# A minibinder for a greasy, acidic face of a response regulator

How does a small protein cover an oily patch that has negative charges along its edge? That is the problem posed by our target, a bacterial response regulator, shown here as what may be a single domain. Nonpolar side chains favor burial, while glutamates are costly to take out of water without a polar partner.

The target: MSTTRILLVEDDPLLRELVEMVLEVEGYSVACADNGAAGLEQAERDAFHLVILDLLMPVMDGMRFLEEFRRSAERRPPVLVLSASTTPDMTDRALRAGAAAVARKPIDQEELLGLVRSLLEREQSEAGTGNAGKSNGGA

Our starting binder, 75 residues long: SKKRRKRFLKLAKKLDESEEANEEMREFLASLTDKEIIELFADLVENVEDEEDMRRYLRAAKFFRRELRKIRRAR

This is the structural model for those sequences.
Amino acid sequence: MSTTRILLVEDDPLLRELVEMVLEVEGYSVACADNGAAGLEQAERDAFHLVILDLLMPVMDGMRFLEEFRRSAERRPPVLVLSASTTPDMTDRALRAGAAAVARKPIDQEELLGLVRSLLEREQSEAGTGNAGKSNGGA
Amino acid sequence: SKKRRKRFLKLAKKLDESEEANEEMREFLASLTDKEIIELFADLVENVEDEEDMRRYLRAAKFFRRELRKIRRAR
Repeated sequence: MSTTRILLVEDDPLLRELVEMVLEVEGYSVACADNGAAGLEQAERDAFHLVILDLLMPVMDGMRFLEEFRRSAERRPPVLVLSASTTPDMTDRALRAGAAAVARKPIDQEELLGLVRSLLEREQSEAGTGNAGKSNGGA
Repeated sequence: SKKRRKRFLKLAKKLDESEEANEEMREFLASLTDKEIIELFADLVENVEDEEDMRRYLRAAKFFRRELRKIRRAR
């Protein structure tokens, strides 16, 4: 019944549709935002298992998203950052701001899905173990 | 292929003009695997040159996603 929900924050309509399609083919449910502010609003209204964020929307908007998301103190899903530039400086800044991983554009579809799967498995294992551990503790 | 891309673009131009046009696109997409469809769309993105190409791409992509959701509900 419950489908894995992914938030895609991307202002390029061509890339947005392509990534959305790739994810939906794999069975994920995708919601889209075309800027960081809209993305933050959606993340406040709905629960997502993963956020995919295009850092170059413009660059400051993506970094602002990461900073705002981190400051929310509540449990937040992992953020996968997509960037046209993966210089060590840009990657390091994104990771320090709270990104769980950074991938280069143009993105290989198999690479994208591998990262998505890895992050979802890590998040679900940590979150589910915590919650499921309470029920299993009664055994 | 060029032939597959040409057929797709012709069908995409007619999308949502009639149920008959939509059925033609459904039959075309049904002849392809999901991987082939994604490769087709990725190829189209590389060949977008103007706003009309972009509109056709977006219309066709949204159509495919709607059809994909119908398939998931039926299963």

On the target's helical face, Pro13, Leu14, Leu18, Met21, Val22 and Val25 form the nonpolar surface, flanked by Glu17, Glu20 and Glu24. The binder meets it with helices 3 and 4. Each step tests replacements in the working design, the best binder so far. All the structures and binding effects we discuss are computed, not measured.

## Aspartate in place of Glu39

We begin in the binder's helix 3 with aspartate in place of Glu39, which has no lasting contact with the target. Predicted affinity is essentially unchanged, and we keep the starting design. The shorter acid only grazes the target's Gln109.

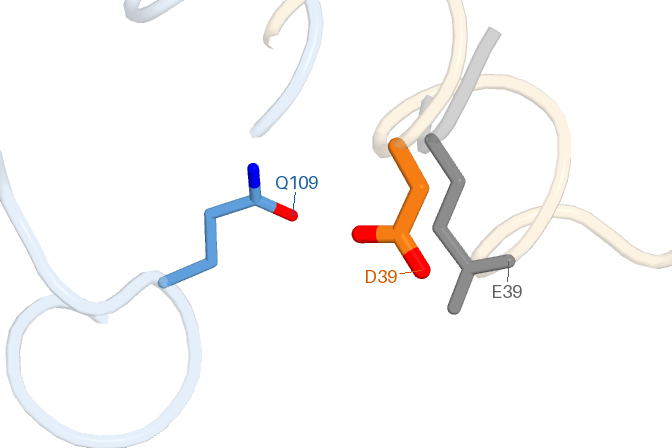
Aspartate in place of Glu39 near Gln109, with the old side chain gray, the new one orange and target residues blue. Throughout, dashed lines are the polar contacts of just the one model drawn; the text counts only contacts that most of the models share.

## Glutamine in place of Tyr57, tyrosine in place of Leu58, methionine in place of Leu68

These replacements all fall in helix 4. Tyr57 hydrogen-bonds to the target's backbone at Leu14 and Leu18 and rests against Leu14 and Glu17. Leu58 touches the target's Pro13 and Glu17, and Leu68 its Glu24 and Val25.

The variant comes out far behind in the prediction and is dropped. No reliable bound structure emerges, and we cannot single out a responsible replacement.

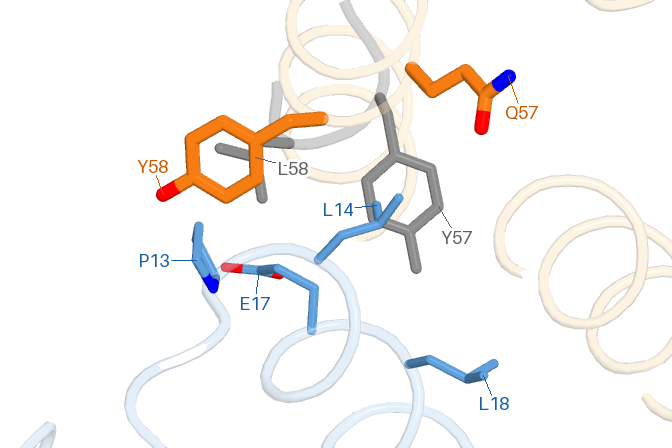
Glutamine in place of Tyr57 and tyrosine in place of Leu58, with the target's Pro13, Leu14, Glu17 and Leu18.

## Aspartate in place of Glu39, isoleucine in place of Val45, lysine in place of Arg65

Aspartate at 39 returns with company. Val45, in helix 3, touches the target's Leu14, while Arg65, in helix 4, forms salt bridges with Glu17, Glu20 and Glu24.

Together they are predicted to improve binding, and this becomes the working design. Ile45 reaches Leu18 as well as Leu14. Lys65 keeps the bridges to Glu17 and Glu20, gives up Glu24 and leans on Met21, while the binder's Arg69 picks up Glu20. Asp39 again just brushes Gln109. Fuller nonpolar packing with the acids still paired is a plausible explanation, though neither Ile45 nor Lys65 is tested alone.

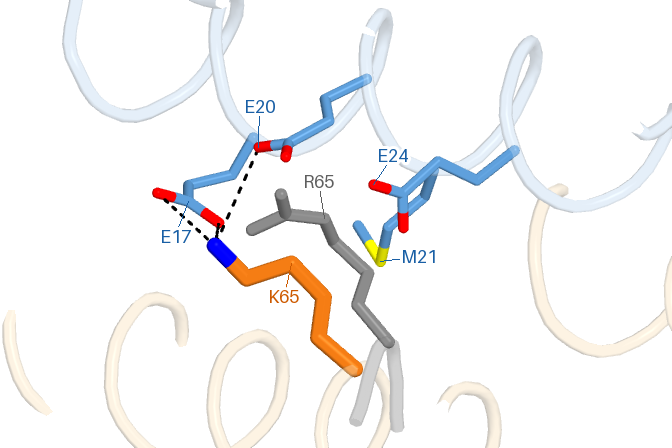
Lysine in place of Arg65, with the target's Glu17, Glu20, Met21 and Glu24.

## Leucine in place of Phe64 and Lys65, phenylalanine in place of Leu68

Along helix 4, Phe64 covers the target's Met21 and Val25, Lys65 pairs with Glu17 and Glu20, and Leu68 meets Glu24 and Val25.

Predicted affinity falls sharply. Leu64 makes no steady contact, Leu65 lies against Glu17 and Met21, and Phe68 sits on Met21 and Val25. Losing both the ring at 64 and the charge at 65 may contribute, but their effects cannot be separated here.

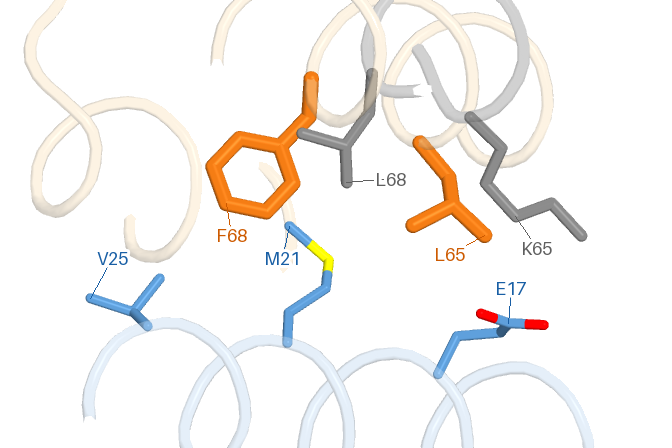
Leucine in place of Lys65 and phenylalanine in place of Leu68 near Glu17, Met21 and Val25, with the old binder laid onto the new pose.

## Methionine in place of Tyr57

Now the binder's Tyr57 changes alone. In the working design it lies against the target's Leu14 and hydrogen-bonds to that residue's backbone.

Methionine is expected to reduce affinity. It still touches Leu14, but the hydrogen bond goes, as does the binder's Val48 contact with Leu14. A flexible chain probably replaces neither the rigid ring nor its hydroxyl.

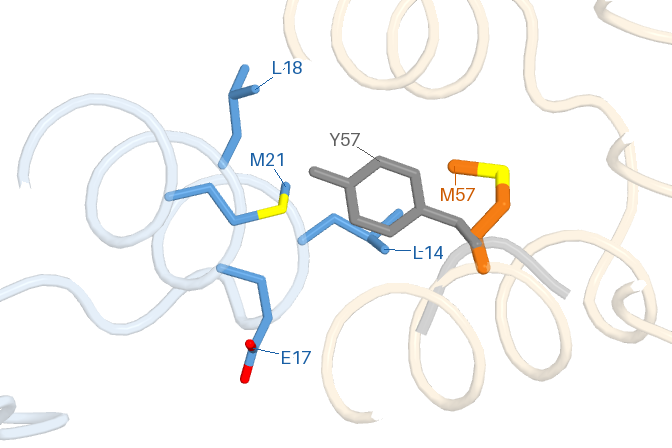
Methionine in place of Tyr57, with the target's Leu14, Glu17, Leu18 and Met21.

## Alanine in place of Arg66

Arg66 sits in helix 4 with no regular partner on the target. With alanine there, the design comes out behind in the prediction. Alanine makes no contact either, so contacts offer no explanation; less positive charge near an acidic target is one possibility.

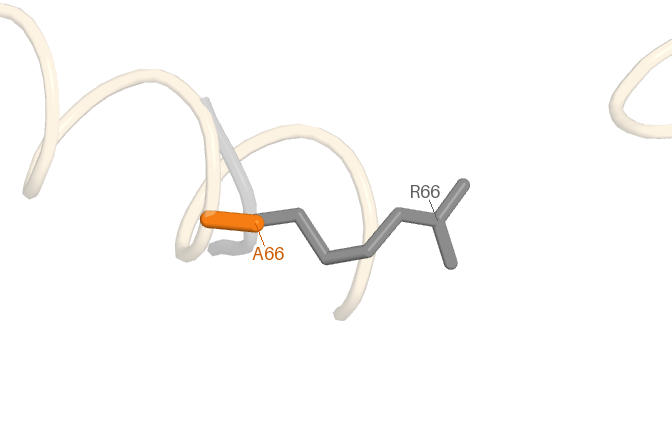
Alanine in place of Arg66, with no target residue close enough to draw.

## Isoleucine in place of Leu68

The binder's Leu68 rests on the target's Glu24 and Val25, and here we try its isomer. Predicted affinity falls. Ile68 keeps only Val25, and other contacts loosen, including the salt bridge from the binder's Arg69 to Glu20. Branching next to the backbone may suit this helical position less well.

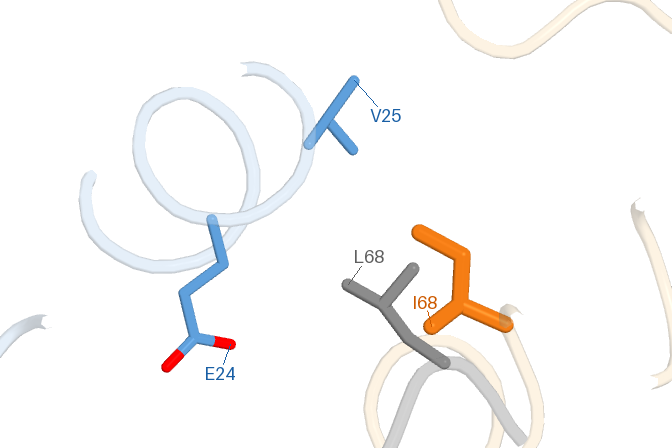
Isoleucine in place of Leu68, with the target's Glu24 and Val25.

## Proline in place of Phe41

Phe41 projects from helix 3 onto the target's Met21. Proline is predicted to impair binding severely, and the complex can no longer be modelled with confidence. It removes the aromatic surface and a backbone hydrogen-bond donor, so both packing and helix may suffer.

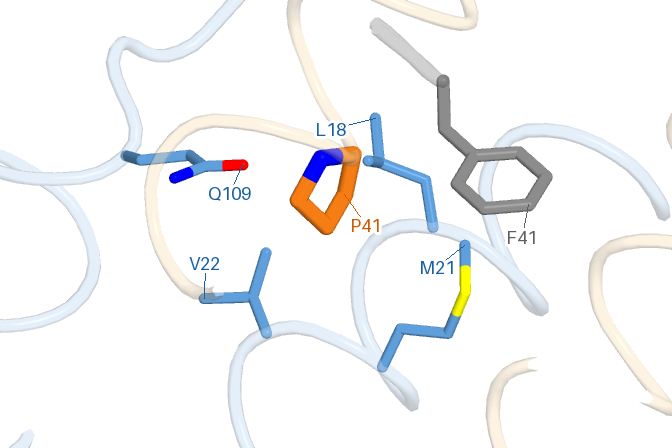
Proline in place of Phe41, with the target's Leu18, Met21, Val22 and Gln109.

## Asparagine in place of Asp34

Early in helix 3, Asp34 touches the target's Val25. With asparagine the prediction comes out about level, so the working design stands. Asn34 keeps that contact, suggesting that the negative charge is dispensable when the shape is preserved.

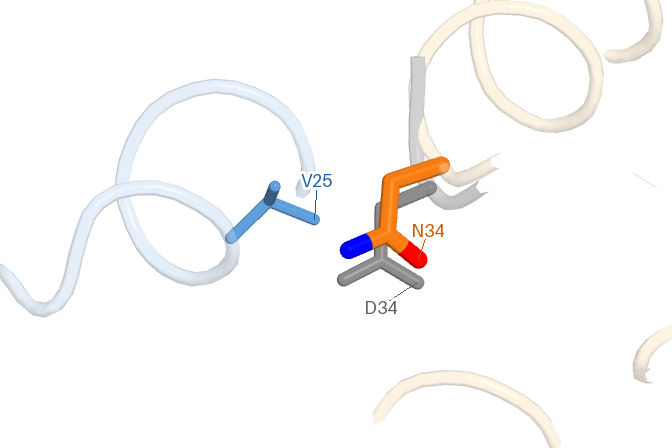
Asparagine in place of Asp34, beside the target's Val25.

## Valine in place of Lys65

We return to the binder's Lys65, which bridges to Glu17 and Glu20 and touches Met21. Valine is expected to reduce affinity greatly. It retains only Met21, and the binder shifts on the target, with its Lys62 now pairing with Glu17. A short, neutral side chain apparently cannot serve these acids, and the new pairing does not compensate.

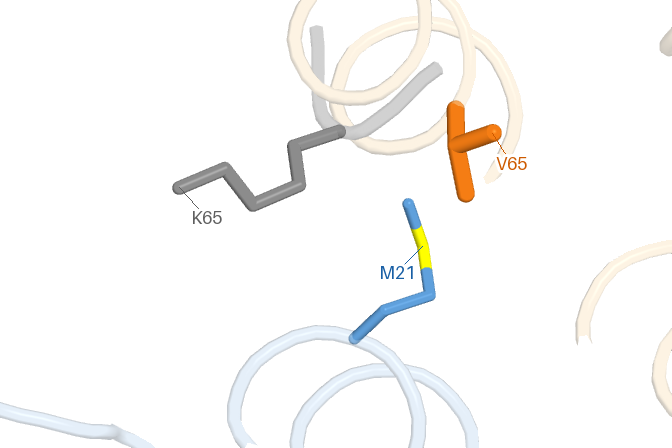
Valine in place of Lys65 near Met21, with the old binder laid onto the new pose.

## Tyrosine in place of Phe41

This replacement adds a hydroxyl to the binder's ring that sits on Met21. The variant lands far behind in the prediction, without a trustworthy bound arrangement. Since the ring is retained, the likely trouble is that this nonpolar spot has no room or no partner for the hydroxyl.

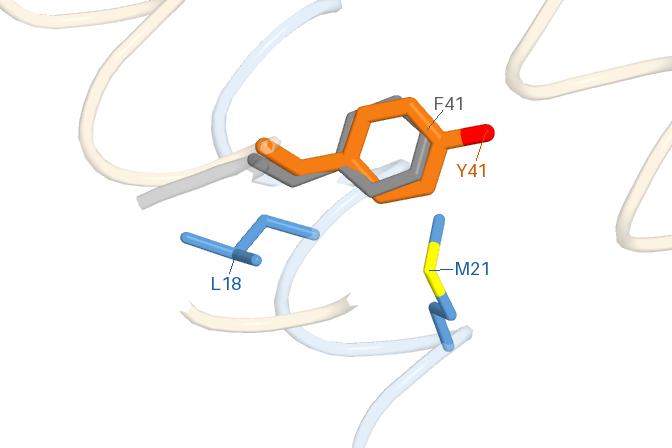
Tyrosine in place of Phe41, with the target's Leu18 and Met21.

## Leucine in place of Ala61

Ala61, in helix 4, lies close against the target's Glu17 and Met21. Leucine is predicted to impair binding. It adds a contact with Leu14, but the binder's Ala42 loses Leu18, Phe64 loses Val25 and Leu68 loses Glu24. The extra bulk may prop the surfaces apart.

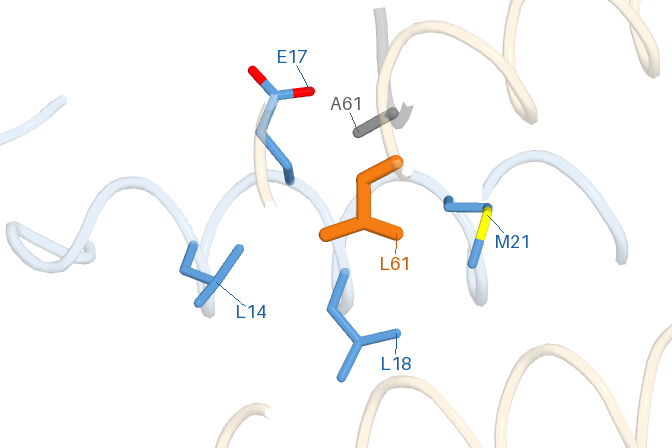
Leucine in place of Ala61, with the target's Leu14, Glu17, Leu18 and Met21.

## Valine in place of Leu44

Leu44 belongs to helix 3 and has no persistent target contact. Predicted affinity rises with valine, which enters the working design. Val44 also stays off the target, and the binder even loses its Val48 contact with Leu14 and its Leu58 contact with Pro13. The contacts leave this gain unexplained; packing within the binder might be involved.

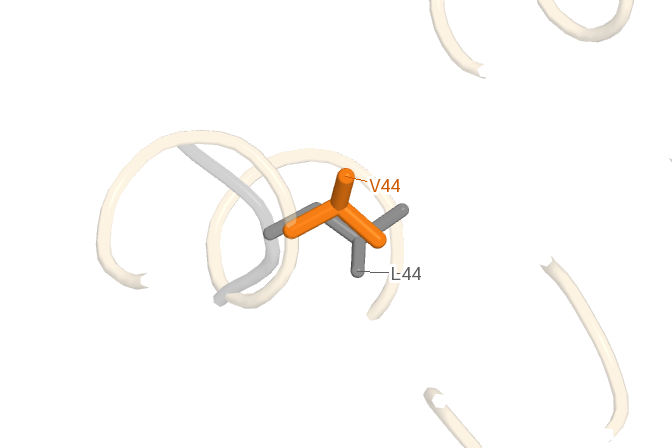
Valine in place of Leu44, with no target residue close enough to draw.

## Methionine in place of Tyr57, alongside Val44

In this working design, the binder's Tyr57 touches Leu14 and hydrogen-bonds to the target's backbone at Leu14 and Leu18. Methionine now comes out far behind in the prediction. It keeps the Leu14 packing without those bonds, and the binder's Ile38 and Ala61 both lose Met21. Again, tyrosine seems to help seat the wider interface.

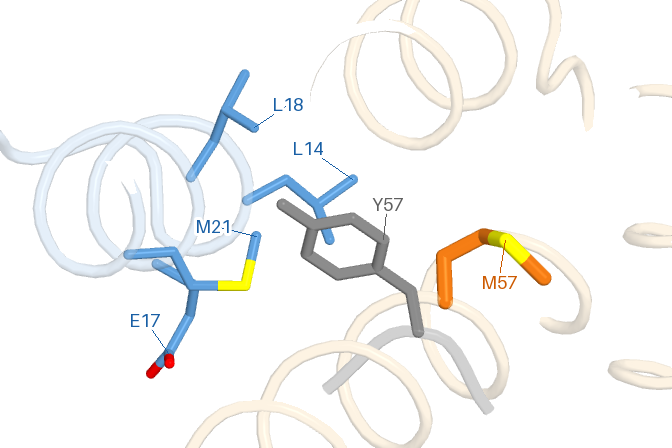
Methionine in place of Tyr57, with the target's Leu14, Glu17, Leu18 and Met21.

## Arginine in place of Asp34

Here we reverse the charge of the binder residue beside the target's Val25. Predicted affinity falls, even though Arg34 keeps Val25 and adds a salt bridge to Glu26. Asparagine is tolerated, so arginine's length or its positive charge near the start of a helix may be the cost.

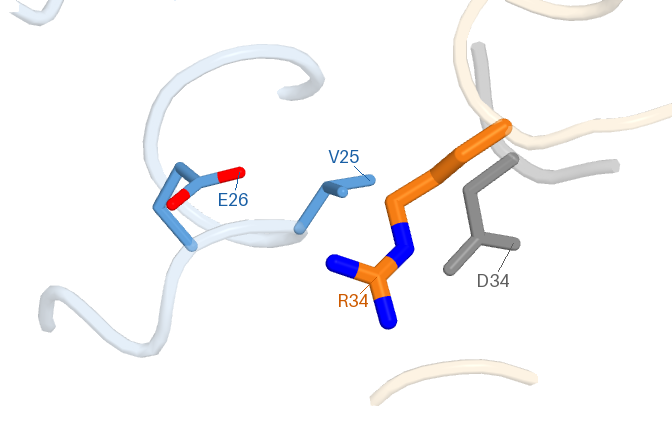
Arginine in place of Asp34, with the target's Val25 and Glu26.

## Phenylalanine in place of Arg72

Arg72, late in helix 4, hydrogen-bonds to the backbone of the target's Glu24. Phenylalanine is expected to reduce affinity. The ring hardly reaches Glu24, the binder's Leu68 loses that residue too, and Arg69 loses its bridge to Glu20. This acidic edge probably favors a charged hydrogen-bond donor.

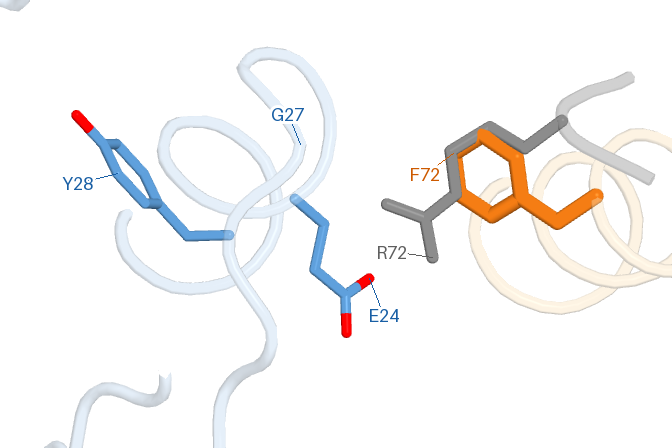
Phenylalanine in place of Arg72, with the target's Glu24, Gly27 and Tyr28.

## Tyrosine in place of Lys65

The binder's Lys65 still pairs with Glu17 and Glu20 and lies against Glu20 and Met21. With tyrosine, predicted affinity drops steeply and the binder's placement becomes uncertain. Tyrosine has length and a polar tip but, like leucine and valine, lacks the positive charge this position appears to need.

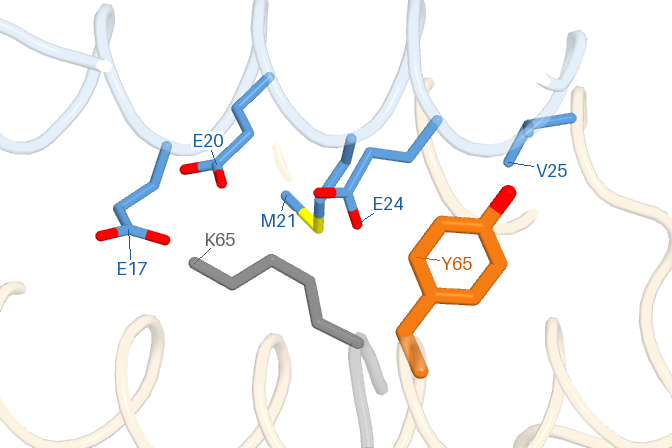
Tyrosine in place of Lys65 with Glu17, Glu20, Met21, Glu24 and Val25, the variant laid onto the earlier design's pose.

## Arginine in place of Ile71

Ile71, in helix 4, makes no sustained contact with the target. Arginine is expected to enhance affinity, and we carry it forward.

Arg71 has no steady partner either, but contacts change elsewhere. The binder's Phe41 gains Glu17 and Leu18, and Ile38 trades Gln109 for Val25, while Ala61 loses Met21 and Tyr57 loses its hydrogen bond to Leu14. Longer-range attraction to the acidic target could contribute, which would fit the result at Arg66.

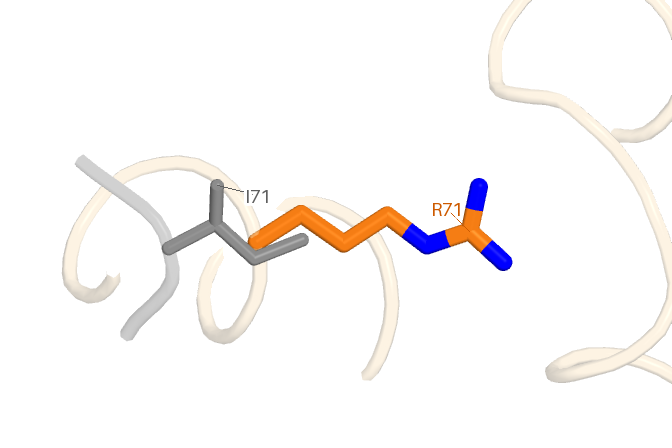
Arginine in place of Ile71, with no target residue close enough to draw.

## Threonine in place of Asp34

The binder's Asp34 still rests against the target's Val25. Threonine is predicted to impair binding greatly, and we retain aspartate. Thr34 touches Val25 and Tyr57 regains its bond to Leu14, but along helix 3, Ile38 loses Val25, Phe41 loses Glu17 and Ala42 loses Leu18. Threonine's branching may disturb how that helix sits.

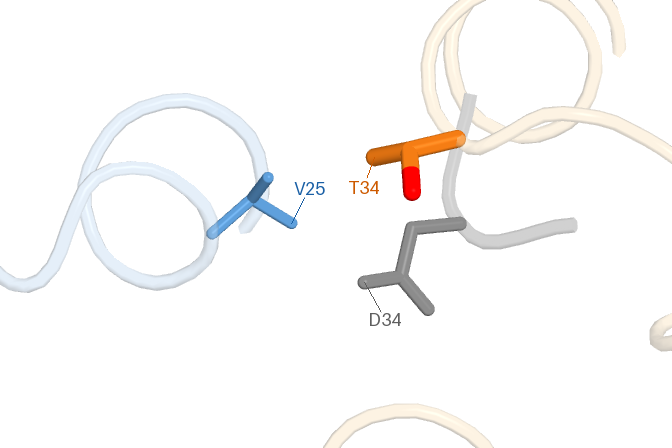
Threonine in place of Asp34, beside the target's Val25.

## The design and its target

The best design carries Asp39, Val44, Ile45, Lys65 and Arg71. It comes out far ahead of the start in the prediction, with a confidently modelled interface in which Asp39 hydrogen-bonds to the target's Gln109.

Its sequence: SKKRRKRFLKLAKKLDESEEANEEMREFLASLTDKEIIDLFADVIENVEDEEDMRRYLRAAKFFKRELRKRRRAR

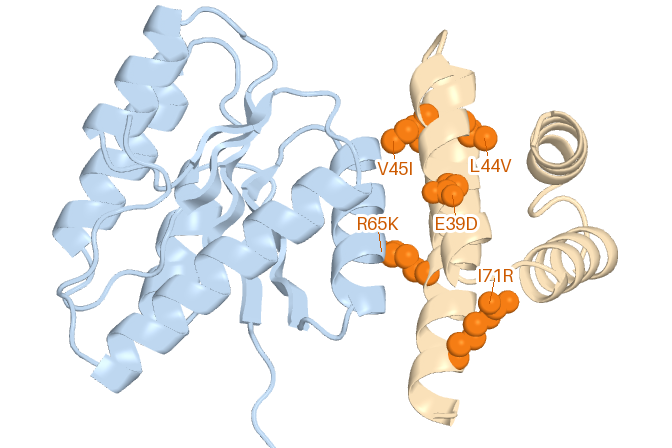
The final complex, with the target pale blue, the binder pale orange and side chains that differ from the start as orange spheres.

What does this target want? The predictions favor closely fitted nonpolar side chains over its oily patch. The binder's Ile38, Phe41, Phe64 and Leu68 surround Met21, while Ile45, Met54, Tyr57 and Leu58 gather at Leu14. Position 41 favors phenylalanine, 61 a small residue, and 68 leucine over isoleucine. Tyrosine is preferred to methionine at 57, although its hydrogen bonds are absent from the final model.

Along the acidic edge, the predictions favor long, positive side chains: Lys65 for Glu17 and Glu20, Arg69 for Glu20 and Glu24, and Arg72 for Glu24. Arginine at 66 and 71 and valine at 44 are also favored without direct contact.

They disfavor neutral residues at 65, phenylalanine at 72, proline or tyrosine at 41, and leucine at 61. At 34, aspartate or asparagine is preferred to threonine or arginine, a reminder that an added salt bridge need not raise predicted affinity.